Client: The target is phosphoglycerate mutase from Bacillales: MLLLILRHGQTEADILNVHEGRADYEMTETGHKQAKKMAQYISSKFNPNVVISSTMTRTKQTTEHIVKSLSTQVVYDQRLVEWNNGVLAGLKREEALKRYPMPPNGRPLTEAIEEGESELAFRHRVEEAIYEILEQYKDSDQILIVSHGGTISHLLNILLGYSITGGMIFPTADLGLHCIEIKEDKKIVRFLNYSLERFQ

The starting nanobody is: EVQLVESGGGLVKPGGSLRLSCAASGFTIGDYVMAWFRQAPGKEREFVSAIFTNGGTYYADSVKGRFTISRDNAKNSLYLQMNSLRAEDTAVYYCAAMEDYDYGLKASYWGQGTLVTVSS

The two are predicted to dock like this:
Amino acid sequence: MLLLILRHGQTEADILNVHEGRADYEMTETGHKQAKKMAQYISSKFNPNVVISSTMTRTKQTTEHIVKSLSTQVVYDQRLVEWNNGVLAGLKREEALKRYPMPPNGRPLTEAIEEGESELAFRHRVEEAIYEILEQYKDSDQILIVSHGGTISHLLNILLGYSITGGMIFPTADLGLHCIEIKEDKKIVRFLNYSLERFQ
Amino acid sequence: EVQLVESGGGLVKPGGSLRLSCAASGFTIGDYVMAWFRQAPGKEREFVSAIFTNGGTYYADSVKGRFTISRDNAKNSLYLQMNSLRAEDTAVYYCAAMEDYDYGLKASYWGQGTLVTVSS
Repeated sequence: MLLLILRHGQTEADILNVHEGRADYEMTETGHKQAKKMAQYISSKFNPNVVISSTMTRTKQTTEHIVKSLSTQVVYDQRLVEWNNGVLAGLKREEALKRYPMPPNGRPLTEAIEEGESELAFRHRVEEAIYEILEQYKDSDQILIVSHGGTISHLLNILLGYSITGGMIFPTADLGLHCIEIKEDKKIVRFLNYSLERFQ
Repeated sequence: EVQLVESGGGLVKPGGSLRLSCAASGFTIGDYVMAWFRQAPGKEREFVSAIFTNGGTYYADSVKGRFTISRDNAKNSLYLQMNSLRAEDTAVYYCAAMEDYDYGLKASYWGQGTLVTVSS
């Protein structure tokens, strides 16, 4: 089985310089153009049997480009939404820093920012999602997941056997693509964070 | 390995000035949100100032107009110019490097701190 994991494209939150998370911003024109290009790449190199997307607008918009290029079914899973950043959602970064400064020793894994979720709760729902997806679609040749930076980092930690306390972070670019091959008793990292963006 | 080393702390009279420095090694400060925090005895660590990767600067209300944050990417160093110092500015000052995620900031590295004492 090939497991493909894709981050959504650029959103208006990047332009406005606000914290995104659960704030439901749309993709920019640039985000849409790049999503079309990635959709063409995926359809030329892969053949996903199912596309499983987060329920947020930016991932739905990305998924719409993908399914135009693929003859496949879409399933939406709310457990794949981004980390619930509570009171930070939609806030300008400078205002967030003043009003909700970082704790001196970091936030414990069990504690949430106001109106948010803890890192432990976040990882738990991502674990439930990926374990159930892999069981439900165990006979599928290829699965494509469309999600968010924080969720994808936890997905990769879970799939690769890293603990929540291991401190491993897997960054994903806008429309960055990961590919993990899952065999009976092993996982093979084919590539991580592949992007069609131009070099700087 | 990764280090942040603060310097420039000391004893100064009220109304005086100090310039704090933070030398970074093992990473490029230009890729991080760089910040100063401080901790007075018996108090929680509090935000002082930050400089974002795009060069944007931000200040706690208590220091705005008196403190200036800056960085030198060529020297991989962060600075805090502190003017019109007051007794309440007495604290250990810490340099921090923070990753800027869409959902929030996360401190990755902290310095050991440098003591600033403002006293008559």

Consultant: Every complex here is modelled, and every binding outcome is predicted rather than measured.

Client: The binder's A50 grazes target L97, its D102 forms a salt bridge with target R7, and its Y103 rests against target E82, W83 and N85. Does A50W/D102G/Y103Q tighten or loosen the modelled complex?

Consultant: It loosens it, and no reliable pose emerges. Losing the charge or the ring could be responsible, as could the added bulk at position 50.

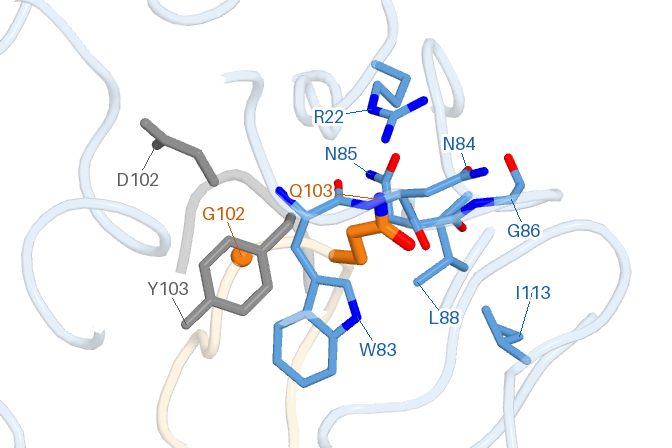
Binder mutations Y103Q/D102G are laid onto the parent's pose near target W83, N85 and L88, with old side chains gray, new ones orange and target residues blue. The close-ups each come from a single predicted structure, whose polar contacts are dashed; the description keeps to bonds found in a majority of the models.

Client: Binder Y58 lies against target E94, and binder G104 skims target H19 and L88. Is binding lower or higher after Y58N/D102W/G104S, which also removes the acid paired with target R7?

Consultant: Predicted binding is much lower, with no dependable placement. Tryptophan may fit poorly in the aspartate's polar surroundings, but its effect is not isolated.

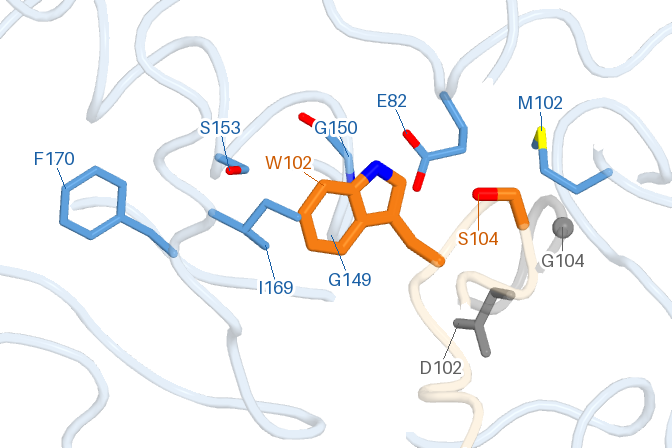
Binder mutations D102W/G104S appear with target E82, M102 and I169.

Client: Does Y58K alone, replacing the ring against target E94, impair binding?

Consultant: Yes, predicted binding is badly impaired, and the pose is uncertain. Lysine could in principle pair with glutamate, so the result suggests that tyrosine's flat packing surface matters more here.

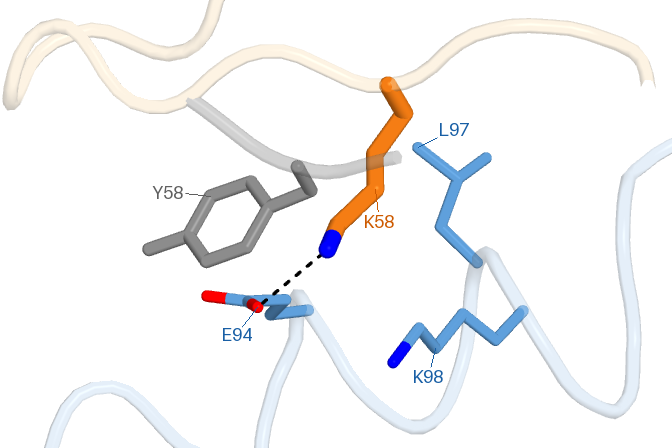
Binder mutation Y58K appears with target E94, L97 and K98.

Client: Binder A107 brushes target M102. What does Y58K/Y103I/A107I do, given that it also removes the rings against target E94 and W83?

Consultant: It greatly loosens the predicted interaction, leaving no trustworthy pose. Y58K is damaging alone and may explain much of this.

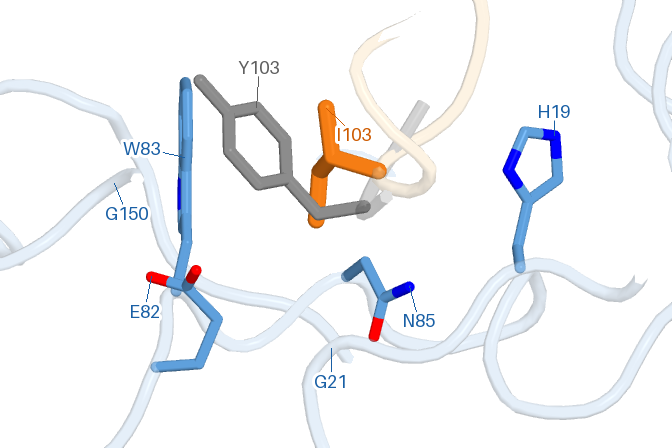
Binder mutation Y103I is laid onto the parent's pose near target E82, W83 and N85.

Client: With only Y103L, replacing the CDR3 ring against target E82, W83 and N85, would the binder hold more firmly?

Consultant: No, less firmly in the prediction, and without a clear pose. Leucine is hydrophobic but lacks the ring and hydroxyl that probably suit this partly polar patch.

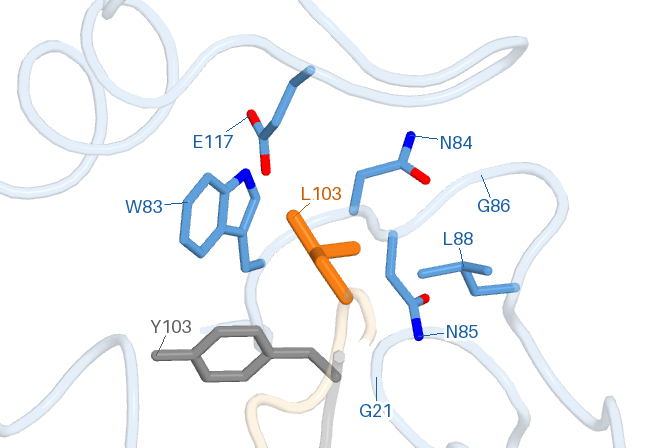
Binder mutation Y103L is laid onto the parent's pose near target W83, N85 and L88.

Client: Binder Y101 only lightly touches target H19, R93 and I169. Would Y101E compromise the hold?

Consultant: Yes, the predicted hold weakens, and the placement is unresolved. Those faint contacts do not readily explain the loss.

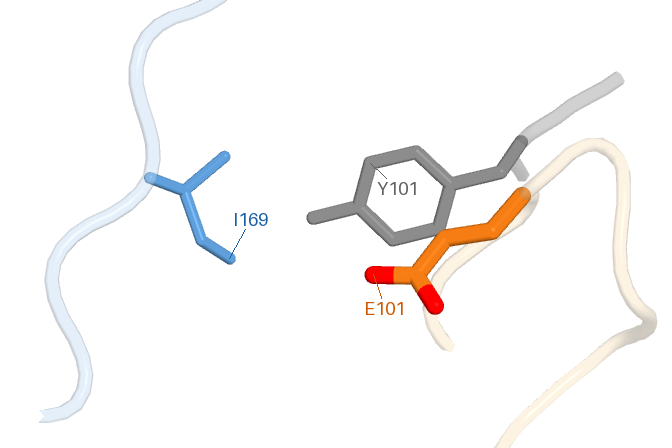
Binder mutation Y101E appears with target I169.

Client: In CDR2, binder Y59 just reaches target K98. Does Y59L tighten or loosen the complex?

Consultant: It loosens the modelled complex, with no reliable pose. The contacts offer little explanation, though the tyrosine might support the binder's own fold. The starting design remains the parent.

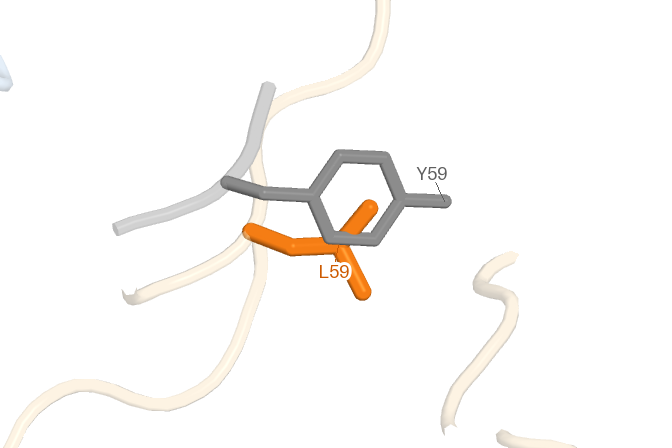
Binder mutation Y59L is shown with no target residue close enough to draw.

Client: In CDR3, binder L105 sits against target L97. Is binding lower or higher after L105F?

Consultant: Predicted binding is higher, and this design becomes the parent. F105 keeps target L97 and also reaches target H19 and R93, while the backbone of binder Y101 gains a hydrogen bond to that histidine. The broader ring probably fills this surface better.

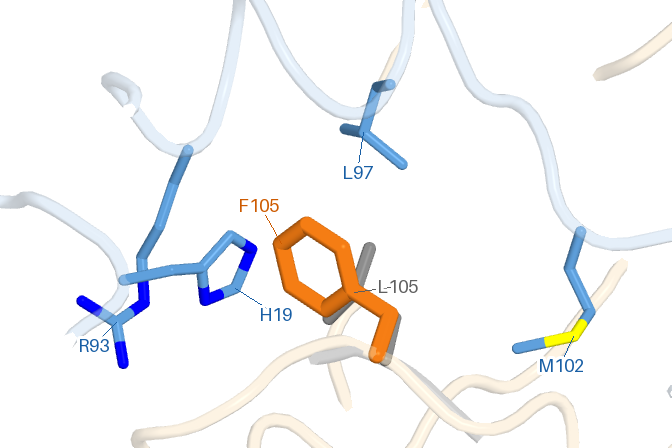
Binder mutation L105F appears with target H19, R93 and L97.

Client: Binder K106 contacts target W83 and M102 and forms a salt bridge with target E119. Does Y103N/F105V/K106L, which also removes the rings against target W83 and L97, impair binding?

Consultant: Yes, predicted binding is impaired, and the pose shifts. N103 hydrogen-bonds to target R7, V105 meets target I169, and L106 touches target W83 and E119. Binder E99 gains a salt bridge to target R107, but framework contacts with target P101 and K98 disappear. The lost rings may have anchored the parent's orientation.

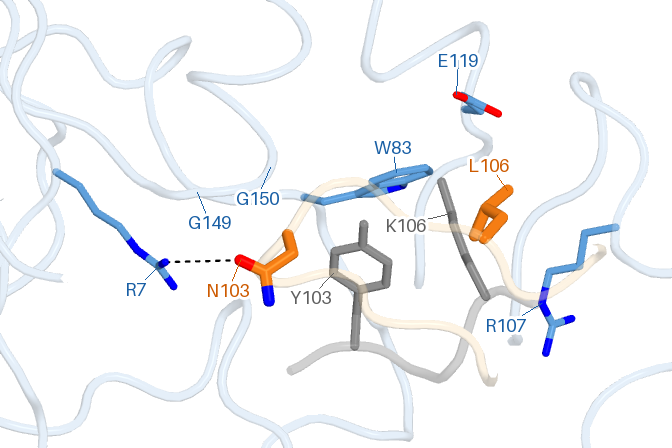
Binder mutations Y103N/K106L appear near target R7, W83 and E119, with the parent laid onto the new pose.

Client: Binder M98 touches target L97, binder D100 pairs with target R93, and binder D102 now bridges target R7 and R93. What does M98Y/D100Y/D102R do to the interaction?

Consultant: It loosens the predicted interaction sharply, leaving no credible pose. Removing both acids and placing an arginine near the target's arginines probably turns attraction into repulsion.

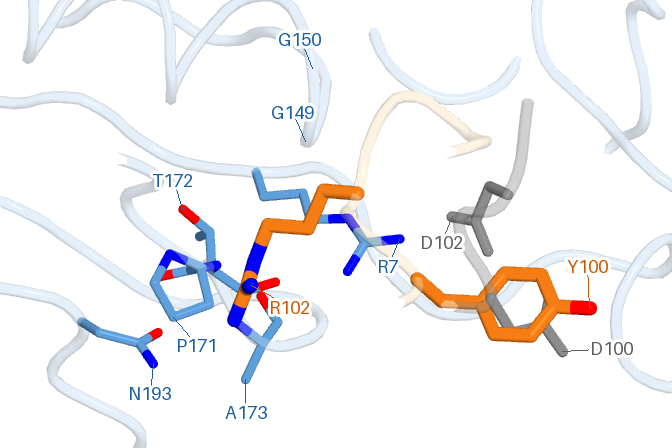
Binder mutations D102R/D100Y are laid onto the parent's pose near target R7, G149 and G150.

Client: Binder Y101 now rests on target I169, and its backbone hydrogen-bonds to target H19 and R93. With Y101F, would the binder hold more firmly?

Consultant: No, far less firmly in the model. F101 keeps only the bond to target H19. Binder F52 gains contact with target E94, but binder M98 leaves target L97, and binder D102 loses its links to target R7 and E20. The loop seems to settle differently, though why a missing hydroxyl costs so much is unclear.

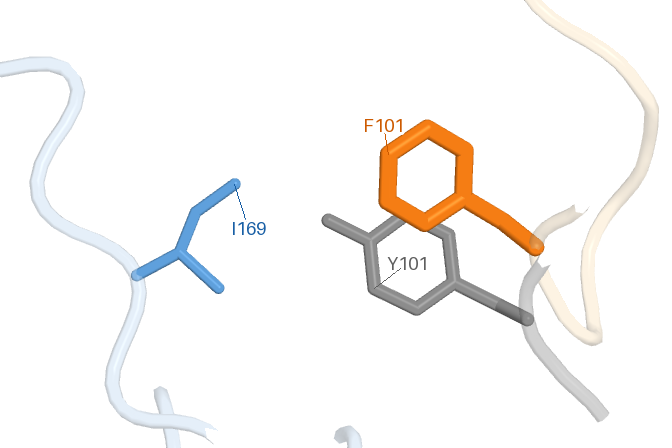
Binder mutation Y101F appears with target I169.

Client: Binder E99 grazes target I169, binder D102 pairs with target R7 and R93, and the backbone of binder G104 bonds to target H19. Would E99T/D102N/G104E compromise the hold?

Consultant: Yes, the predicted hold suffers severely, with no settled pose. Asparagine cannot form the salt bridges, and glutamate may crowd the glycine's site.

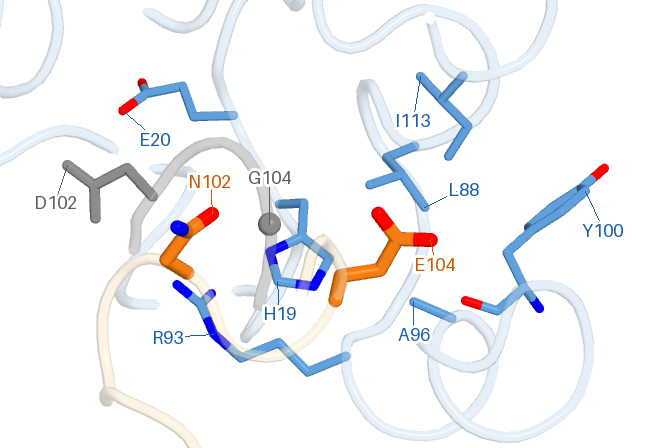
Binder mutations D102N/G104E are laid onto the parent's pose near target H19, E20 and R93.

Client: Binder Y101 and F105 together engage target H19, R93, L97 and I169, while binder A107 lies against target M102. Does Y101G/F105I/A107L tighten or loosen the complex?

Consultant: The modelled complex is much looser, and its geometry uncertain. Removing both rings likely sacrifices packing, and glycine may make the loop too flexible.

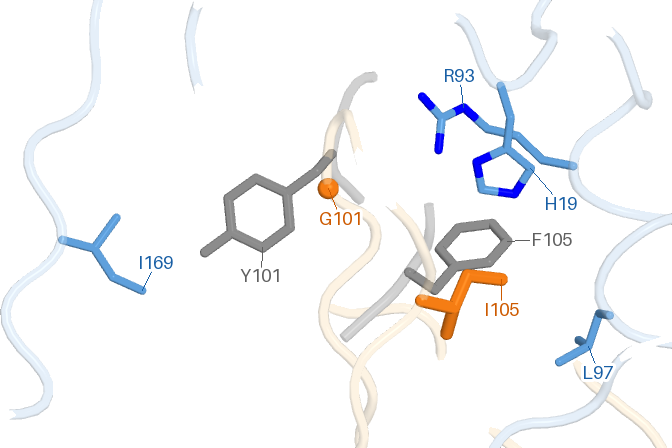
Binder mutations F105I/Y101G appear with target H19, R93, L97 and I169.

Client: Binder M98 meets target L97; binder Y101 meets target H19, R93 and I169; and binder K106 meets target W83, M102 and E119. Is binding lower or higher after M98F/Y101F/K106L?

Consultant: Predicted binding is higher, making this the new parent. F98 spans target L97 and P101, F101 keeps the tyrosine's contacts, and L106 lies against target W83 and I169, giving up the salt bridge to target E119. Nearby, binder F105 exchanges target R93 for A96. Better hydrophobic coverage may explain the gain, but no single mutation can take the credit. Y101F is harmful alone, so its effect apparently depends on its companions.

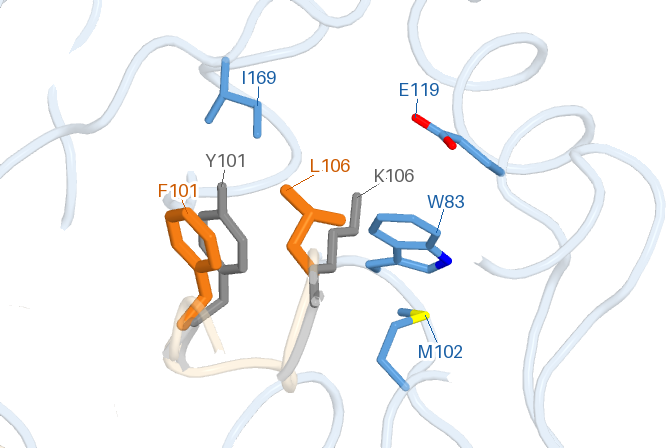
Binder mutations Y101F/K106L appear with target W83, M102, E119 and I169.

Client: Binder G104 hydrogen-bonds through its backbone to target H19. With G104L, would the binder hold more firmly?

Consultant: No, it is predicted to hold less firmly. L104 merely brushes target M102. Binder Y103 and F105 find new contacts, but binder F101 loses target H19, R93 and I169. Glycine probably permits a close fit that leucine disrupts.

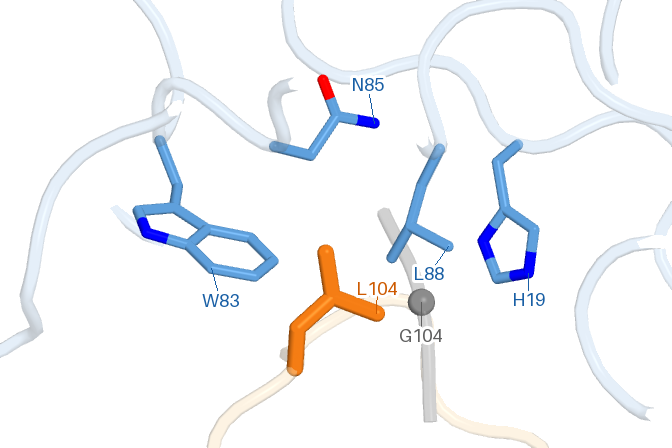
Binder mutation G104L appears near target H19, W83 and L88, with the parent laid onto the new pose.

Client: Which design is best overall?

Consultant: The one carrying M98F/Y101F/L105F/K106L. It is predicted to bind far better than the start, with moderate confidence in its interface: EVQLVESGGGLVKPGGSLRLSCAASGFTIGDYVMAWFRQAPGKEREFVSAIFTNGGTYYADSVKGRFTISRDNAKNSLYLQMNSLRAEDTAVYYCAAFEDFDYGFLASYWGQGTLVTVSS

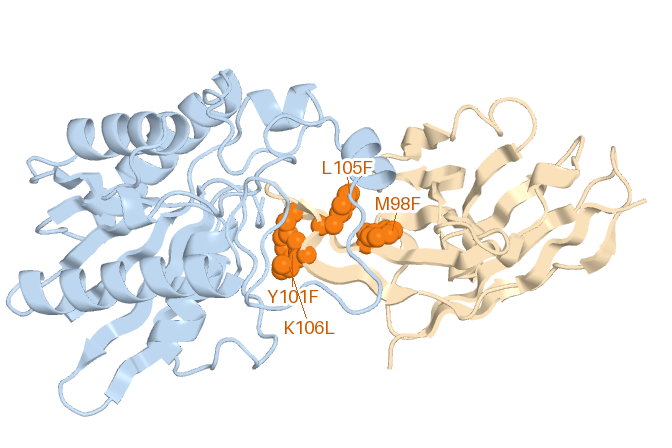
The whole final complex shows the target in pale blue, the binder in pale orange and the side chains that differ from the start as orange spheres.

Client: What does this target want from a binder?

Consultant: The predictions favor aromatic side chains around the target's stretch from R93 to P101, centered on L97. The binder supplies F37, F47, F52, Y58, F98 and F105, with single mutations supporting the rings at 58 and 105. They also favor binder Y103 against target W83 and a glycine at binder position 104 beside target H19. Binder F101 and L106 cover target I169, but are favored only as a set with F98.

Binder D100 and D102 supply negative charge for target R93, and D102 also reaches target R7. Every design replacing either fares worse, although neither is changed alone. The predictions argue against removing those acids, adding bulk at 104, or trading the binder's interface rings for charged or smaller side chains.